Side-chain replacements in a minibinder against a BadM/Rrf2 family regulator

The target was a bacterial transcriptional regulator of the BadM/Rrf2 family, possibly a single domain of the full protein.

Target sequence: MKLTAFTDYSLRVLIYLAADPDRRATIAEICRAFDIKENHLTKVVHHLGKRGWVATTRGKGGGLVLAKAASEICVGHVVRDTEGQAAPAECFAQEESSCAIVSCCRLKGVLAEAVKAFYAVLDRYTLADITRNPRELAGILHIHRPQVATAIA

Starting binder sequence: NFYEEIDERTDEALDALNALYDRTKAAEERGVPLDGPGISDDEYDDTKDRILDIYLYYMALWRALNQ

Predicted complex (target, then binder):
Amino acid sequence: MKLTAFTDYSLRVLIYLAADPDRRATIAEICRAFDIKENHLTKVVHHLGKRGWVATTRGKGGGLVLAKAASEICVGHVVRDTEGQAAPAECFAQEESSCAIVSCCRLKGVLAEAVKAFYAVLDRYTLADITRNPRELAGILHIHRPQVATAIA
Amino acid sequence: NFYEEIDERTDEALDALNALYDRTKAAEERGVPLDGPGISDDEYDDTKDRILDIYLYYMALWRALNQ
């Protein structure tokens, strides 16, 4: 299963803000930290604001902070919110070329069960949990983490 | 595809809005008149929010049609 870029960037925004929760960060500085295009992060931040994960200040460059304590931010809830607002997840995107028969319904059922188990794991963690152990992270949040030098565009 | 098209159209709108805002702020900082109409902070925020609300609407519609 592969998370969308939208979800990846959403988690990076939240992790960045959690590292220094008392300081308002700008979209521009987060873009520089992760080498992300500003328009992409603008879309992400707008969604996170609409969903109540971040609080933004009006004006270009006004900045953002977490809207709630990192210990109150469930990782599974964030991922559900951001996967629902992005392009369809790739795990369900391929049925049109190979899915001509009802047999795809059983495979779809197995994959739905796997997705449920995936979210069951994520639901056990808060943003605080994952920002408390950055040095030992191998990929719970860094799902094949893009390199700092990797061009996303 | 439809997803990429909406994403690109949204980028074009954001780029145009940001360019207008940047020109407006640059002219204000230098104390010179702007070539053409400017944009206030409130107009910028309201227009940006509208562009992004439209983006989110079409993304949600795309997801619903392709589930």
């Amino acid at each position: 299963m592969k998370l969308t870029a939208f979800t990846d960037y959403s988690l990076r925004v939240l992790i960045y803000l959690a590292a220094d929760p008392d300081r308002r960060a700008t979209i521009a500085e987060i873009c520089r930290a992760f080498d992300i295009k500003e328009n992409h992060l603008t879309k992400v931040v707008h969604h996170l604001g609409k969903r109540g994960w971040v609080a933004t200040t009006r004006g270009k460059g006004g900045g953002l902070v977490l809207a709630k304590a990192a210990s109150e931010i469930c990782v599974g809830h964030v991922v559900r919110d951001t996967e629902g607002q992005a392009a369809p997840a790739e795990c369900f995107a391929q049925e049109e070329s190979s899915c001509a028969i009802v047999s795809c319904c059983r495979l779809k059922g197995v994959l739905a069960e796997a997705v449920k188990a995936f979210y069951a794991v994520l639901d056990r963690y808060t943003l605080a949990d994952i920002t408390r152990n950055p040095r030992e992270l191998a990929g719970i949040l860094h799902i094949h983490r893009p390199q700092v030098a990797t061009a996303i565009a | 595809n439809f997803y990429e098209e909406i994403d690109e159209r949204t980028d074009e709108a954001l780029d145009a809005l940001n360019a207008l805002y940047d020109r407006t702020k640059a002219a204000e900082e230098r104390g010179v008149p702007l070539d053409g109409p400017g944009i206030s902070d409130d107009e910028y925020d309201d227009t940006k929010d509208r562009i992004l609300d439209i983006y989110l609407y079409y993304m949600a519609l795309w997801r619903a049609l392709n589930q």

The site covered by the starting design comprised a helical stretch of the target, bearing N39, T42, K43, H46, H47 and K50, and a loop bearing R58, G59 and K60. The 67-residue binder faced this polar, positively charged surface with two helices. All structures here were modelled, and every statement about binding is a computed prediction rather than a measurement. Each step made two replacements in the incumbent, the best design up to that point, and was compared with it.

Step 1. Replacing D with E at position 45 and L with A at position 52 gave a poorer predicted binder. In the second helix, D45 had formed a salt bridge with target R58 and a hydrogen bond to the backbone of target G59, while L52 had rested against target T42, K43 and H46. The variant could not be placed reliably. Alanine may have left a gap, or the longer glutamate may have fitted the loop badly.

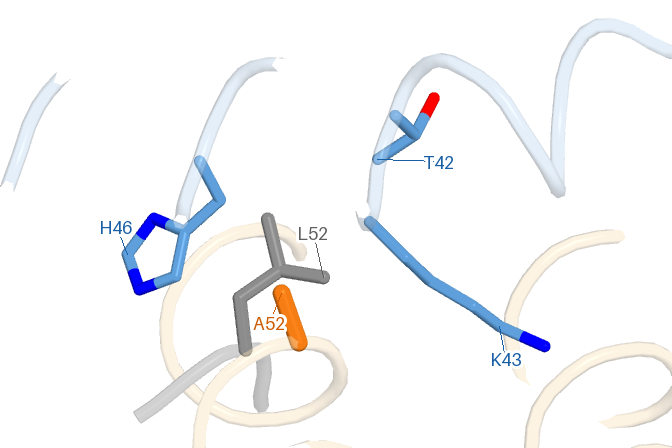
L to A at position 52 beside target T42, K43 and H46, with the old side chain gray, the new one orange and target residues blue. Dashes in these pictures mark polar contacts in a single prediction; the text goes by what most predictions agree on, which may be fewer bonds.

Step 2. R to N at position 30, with L to Q at position 65, was favored by the calculation and became the incumbent. Neither position, one in each helix, made a lasting target contact before or after. Elsewhere, binder D42 gained a backbone hydrogen bond to target R58. The contacts at the replaced positions did not explain the gain.

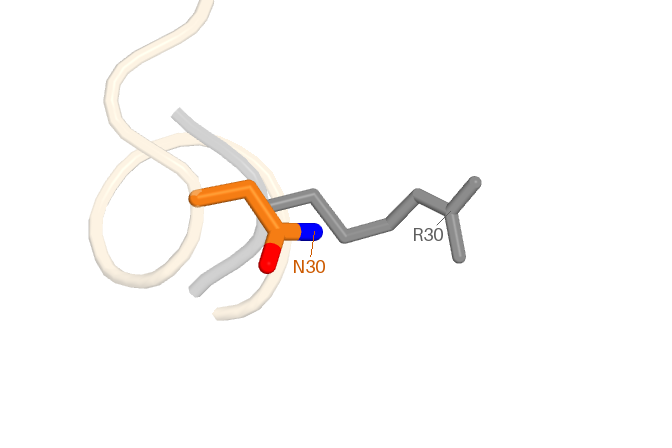
R to N at position 30, with no target residue near enough to be drawn.

Step 3. D to E at position 11 and D to L at position 42 were expected to hurt greatly, and the incumbent stayed. D11, in the first helix, had touched target N39 and paired with target K43, while D42 had paired with target R58. No trustworthy complex emerged. Leucine cannot form a salt bridge, and glutamate holds its charge farther out than aspartate, so either pairing could have suffered.

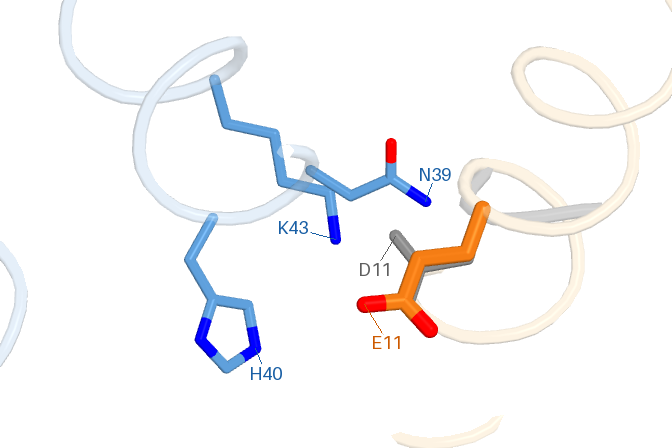
D to E at position 11, overlaid on the earlier pose, with target N39, H40 and K43.

Step 4. With D to N at position 15 and D to Y at position 45, the design was superior by the score, and both replacements were carried forward. N15 preserved the hydrogen bond to target N39, which needs no charge. Y45 gave up the salt bridge to target R58 but lay against both R58 and G59 and still bonded to the G59 backbone. Binder D49 now paired with R58, while binder Y21 and D22 lost target K60 and D42 lost its backbone bond. A broad ring against the loop, with a nearby acid meeting the arginine, plausibly outweighed those losses, though Y45 was not tested alone.

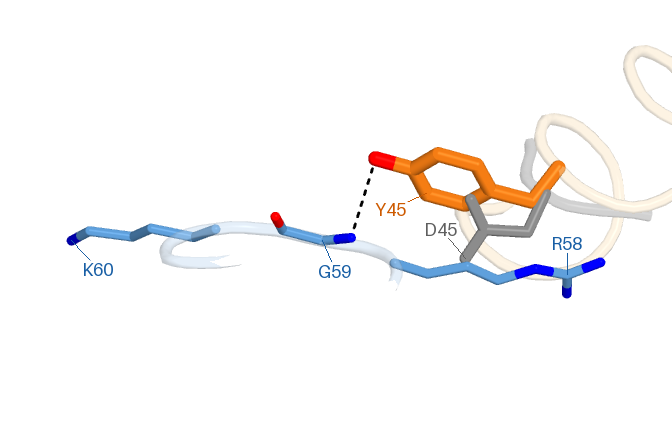
D to Y at position 45, with target R58, G59 and K60.

Step 5. The calculation strongly disfavored D to L at position 53 combined with R to V at position 63. D53 had hydrogen-bonded to target H46 and formed a salt bridge with target K50, whereas R63 had only grazed target T82, E83 and G84. The variant's position was uncertain. Leucine can supply neither polar interaction, making it the more obvious suspect without clearing valine.

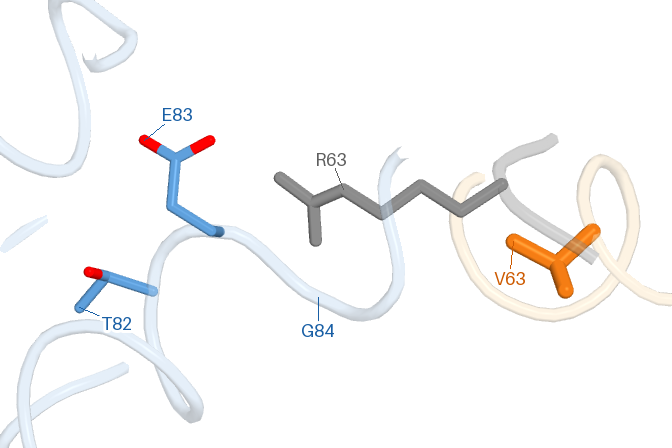
R to V at position 63, overlaid on the earlier pose, with target T82, E83 and G84.

Step 6. D to Y at position 11 and L to T at position 52 made the design much less likely to bind, by the model. D11 had paired with target K43, and L52 had covered target T42, K43 and H46. No dependable arrangement was found. Both replacements may have disturbed the surroundings of K43, one by removing a charge and the other by shrinking a nonpolar surface.

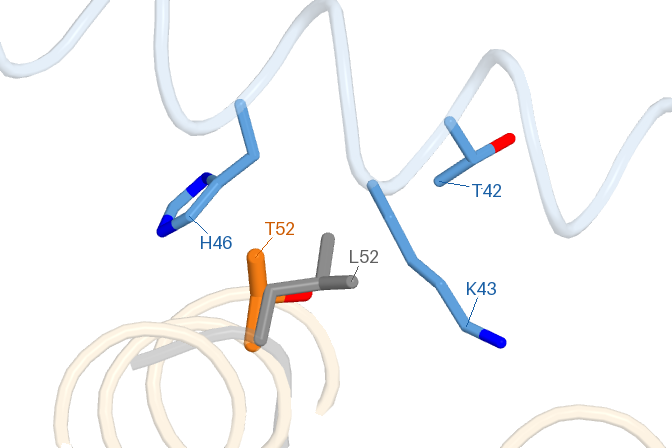
L to T at position 52, overlaid on the earlier pose, with target T42, K43 and H46.

Step 7. A variant with D to E at position 46 and N to I at position 66 was inferior by the score. Binder D46 had formed a salt bridge with target R58, but E46 hardly reached it. I66 lost the faint contact of N66 with target A93, and binder Y45 no longer lay against target G59. Keeping the charge did not keep the bridge, suggesting that side-chain length mattered too.

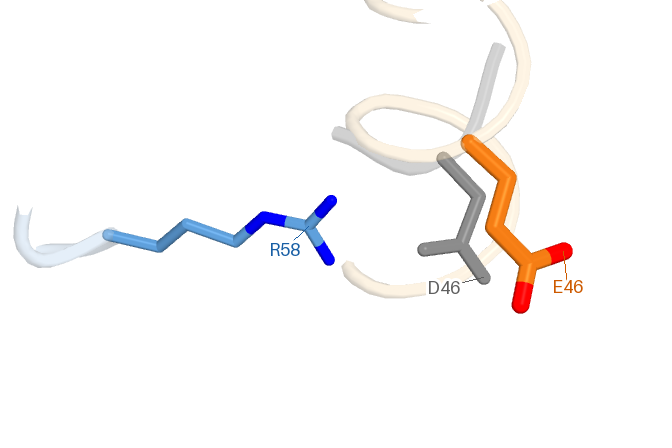
D to E at position 46, with target R58.

Step 8. D to S at position 7, together with Q to K at position 65, produced a far poorer predicted binder. D7, in the first helix, had held target K43 through a salt bridge and a backbone hydrogen bond; Q65 had no regular partner. The model settled on no convincing complex. Removing an acid and adding a base probably suited this positive surface badly.

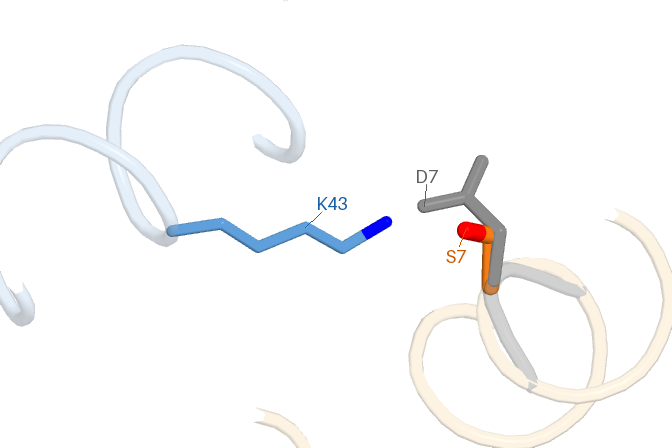
D to S at position 7, overlaid on the earlier pose, with target K43.

Step 9. D to S at position 53 and Q to R at position 67 were heavily disfavored by the calculation. D53 had engaged target H46 and K50, while the terminal Q67 had brushed target F92, A93 and Q94. The variant could not be positioned with confidence. Serine can hydrogen-bond but, like leucine in step 5, lacks the charge that may be needed opposite K50.

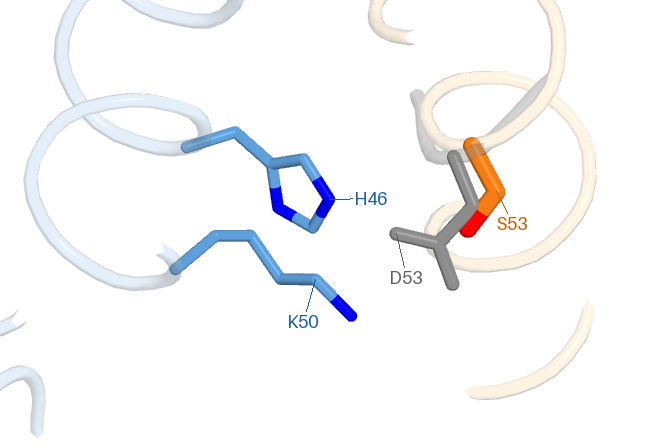
D to S at position 53, overlaid on the earlier pose, with target H46 and K50.

Step 10. Changing L to S at position 14 and D to M at position 49 was expected to hurt considerably. L14 had leaned on target N39 from the first helix, and D49 had touched target H46 while pairing with target R58. New contacts could not be assigned reliably. Serine offers less packing surface, and methionine cannot replace the salt bridge that appeared in step 4.

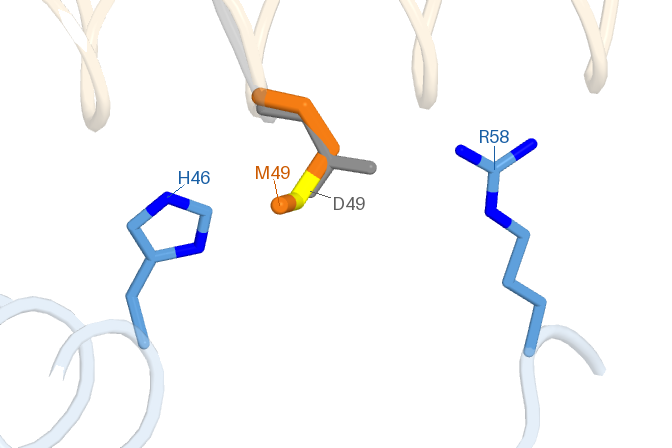
D to M at position 49, overlaid on the earlier pose, with target H46 and R58.

Step 11. N to L at position 15, paired with Y to E at position 55, was far inferior by the score. N15 had hydrogen-bonded to target N39, and Y55 had lain along target K43. The binding mode became uncertain. Leucine has no polar group to offer N39, and an acid near a lysine, though attractive in principle, may be a poor substitute for a ring against its hydrocarbon stem.

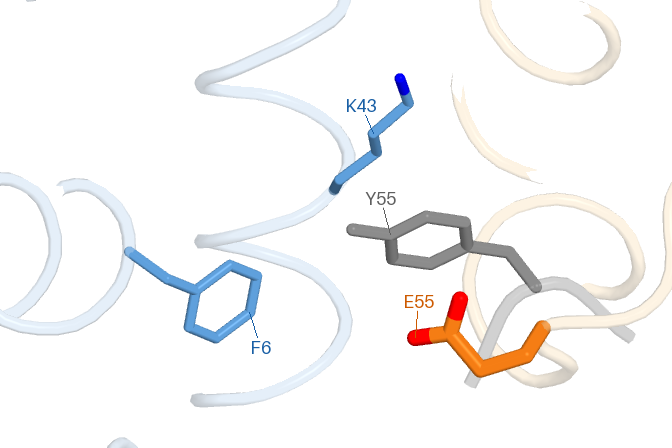
Y to E at position 55, overlaid on the earlier pose, with target F6 and K43.

Step 12. After N to T at position 15 and D to W at position 49, the design was far less likely to bind, by the model. N15 had bonded to target N39, and D49 had spanned target H46 and R58. No credible placement resulted. Threonine may have been too short to reach N39, while tryptophan brought bulk and no charge.

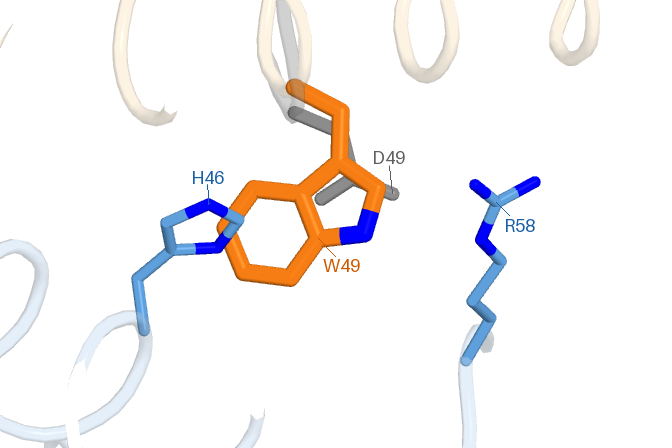
D to W at position 49, overlaid on the earlier pose, with target H46 and R58.

Step 13. Y to Q at position 45 and D to T at position 49 yielded a much poorer predicted binder. Q45 still touched target R58 but lost both the packing and the backbone hydrogen bond at target G59. T49 lost the salt bridge to R58 and only skimmed target H46. The weakened hold on the target's loop was a likely cause.

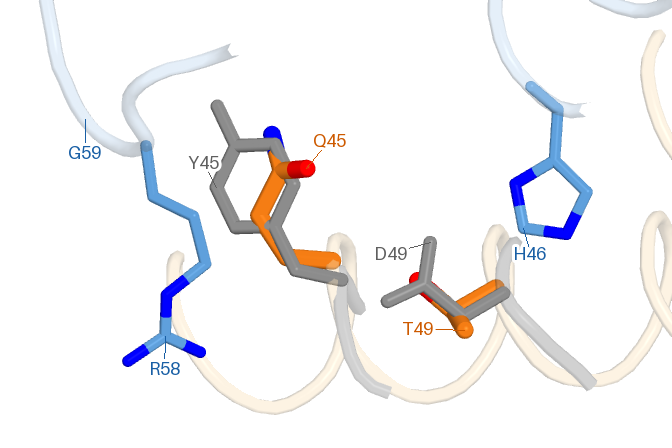
Y to Q at position 45 and D to T at position 49, with target H46, R58 and G59.

Step 14. L to F at position 14 and L to F at position 56 were sharply disfavored by the calculation. L14 had rested on target N39, and L56, in the second helix, on target H46 and H47. The resulting complex was too uncertain to interpret. Both positions stayed nonpolar, so the larger, rigid rings may have crowded the target's helix.

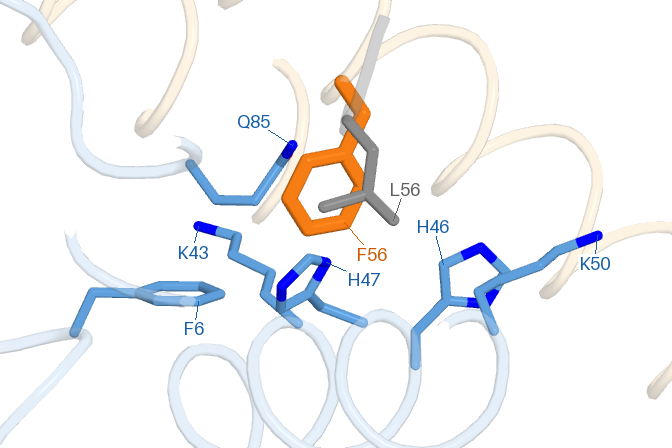
L to F at position 56, with target F6, K43, H46, H47, K50 and Q85.

Step 15. The pair D to T at position 11 and Y to D at position 55 was expected to hurt badly. Both original residues had met target K43, D11 by charge and Y55 by packing, and the variant had no well-defined placement. Moving the acid from one position to the other apparently did not preserve the hold on that lysine.

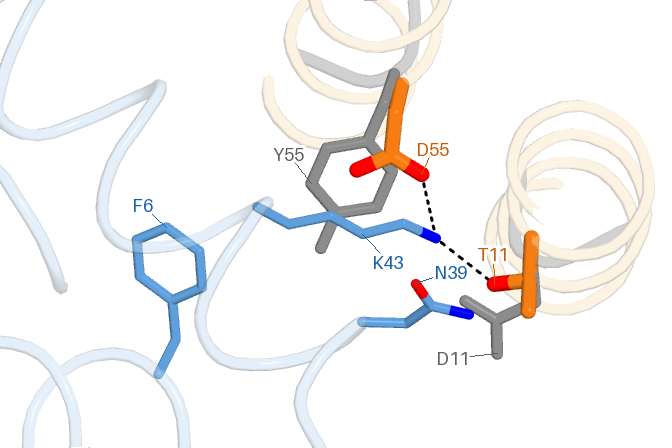
D to T at position 11 and Y to D at position 55, with target F6, N39 and K43.

Step 16. Y to H at position 45, with R to Q at position 63, left the design less likely to bind, by the model. The smaller H45 ring stayed against target R58 but lost target G59. Q63 packed against target G84 and hydrogen-bonded to its backbone, where R63 had made only glancing contact, and the binder shifted. As in step 13, losing G59 accompanied a decline, suggesting that tyrosine's reach mattered.

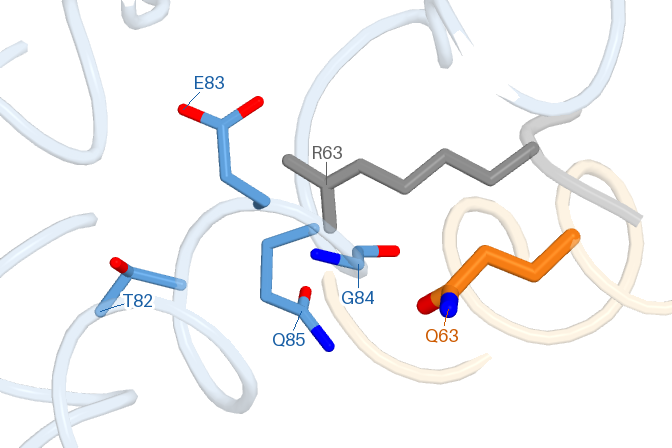
R to Q at position 63, with target T82, E83, G84 and Q85.

Step 17. L to I at position 56 and R to M at position 63 proved markedly inferior by the score. L56 had covered target H46 and H47, and R63 had been loosely near target T82, E83 and G84. No reliable complex was obtained. Isoleucine's branch near the backbone may have fitted poorly, or the loss of arginine's polar tip may have mattered more than its light contacts implied.

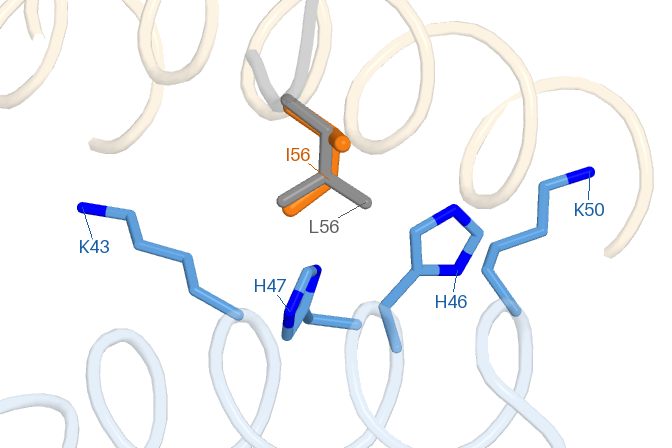
L to I at position 56, with target K43, H46, H47 and K50.

Step 18. The calculation weighed heavily against L to F at position 52 with Y to H at position 55. L52 had fitted against target T42, K43 and H46, and Y55 against K43; the variant's orientation was unresolved. Alanine, threonine and phenylalanine at position 52 had all appeared in poorer designs, hinting at a leucine-sized space, although each came with a second replacement.

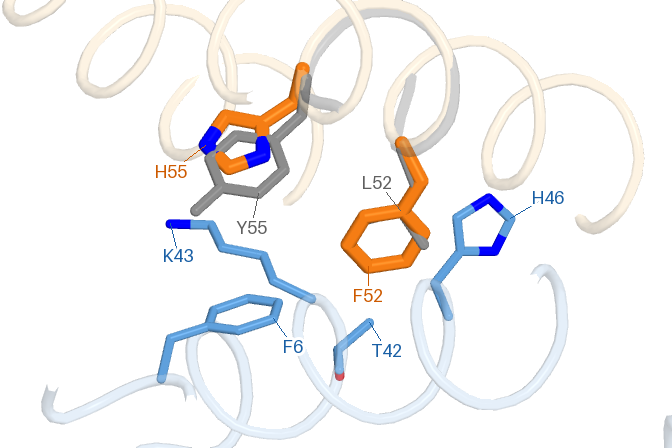
L to F at position 52 and Y to H at position 55, overlaid on the earlier pose, with target F6, T42, K43 and H46.

Step 19. L to D at position 56 and A to D at position 60 gave a better predicted binder, which became the incumbent. Where L56 had simply lain against target H46 and H47, D56 touched H47 and hydrogen-bonded to it. D60 lightly met H47, whereas A60 had lacked a partner. Binder R63 gained a hydrogen bond to the backbone of target T82 and settled against target E83 and G84, while binder D49 lost contact with H46. A carboxylate plausibly suited the histidine better than the nonpolar side chains tried at position 56, but the two acids were not tested separately.

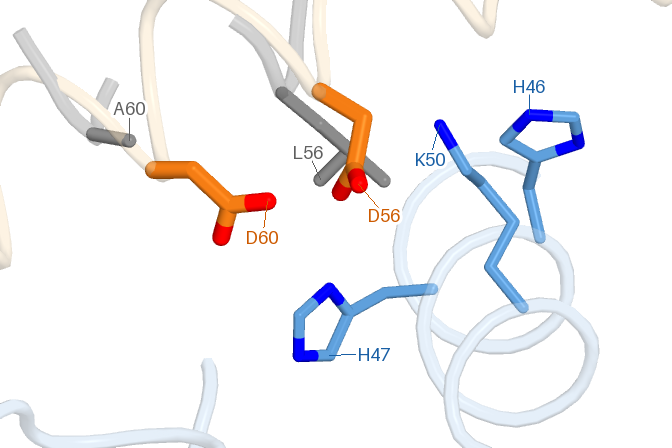
L to D at position 56 and A to D at position 60, with target H46, H47 and K50.

The best design overall came from step 19 and retained the replacements of steps 2 and 4. It was a far better predicted binder than the start, with a confidently modelled interface.

Final binder sequence: NFYEEIDERTDEALNALNALYDRTKAAEENGVPLDGPGISDDEYYDTKDRILDIYDYYMDLWRAQNQ

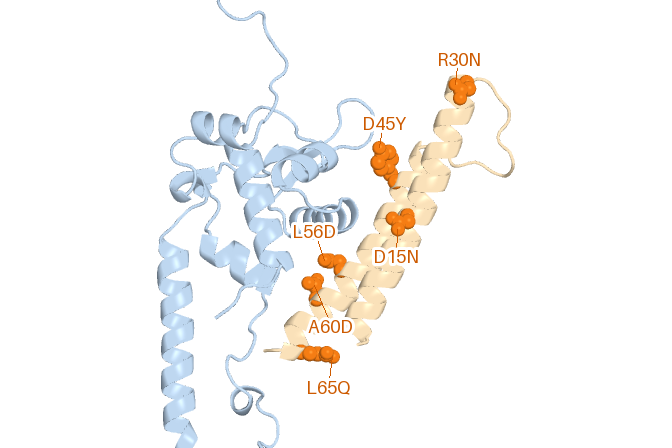
The whole final complex, with the target pale blue, the binder pale orange and side chains that differ from the start as orange spheres.

For this target, the predictions favored short acids opposite the basic residues: binder D7 and D11 at target K43, D46 and D49 at target R58, and D53 at target K50 and H46, with D56 hydrogen-bonding to target H47. They also favored closely fitted packing, with binder T10, L52 and Y55 around target K43, and L14 beside the hydrogen-bonding N15 at target N39. Position 45 did best with tyrosine, which reached both target R58 and G59. At the binder's far end, R63 met target F6 and T82 through G84, N66 made a backbone bond with target A87, and Q67 touched target Q85.

The predictions argued against neutralizing or lengthening the retained acids, resizing the leucines at 14 and 52, replacing the tyrosines at 45 and 55, or giving up N15 or R63. Added negative charge was not favored everywhere, since acids at position 55 appeared only in much poorer designs. Because every step changed two residues, these preferences remain inferences from paired replacements.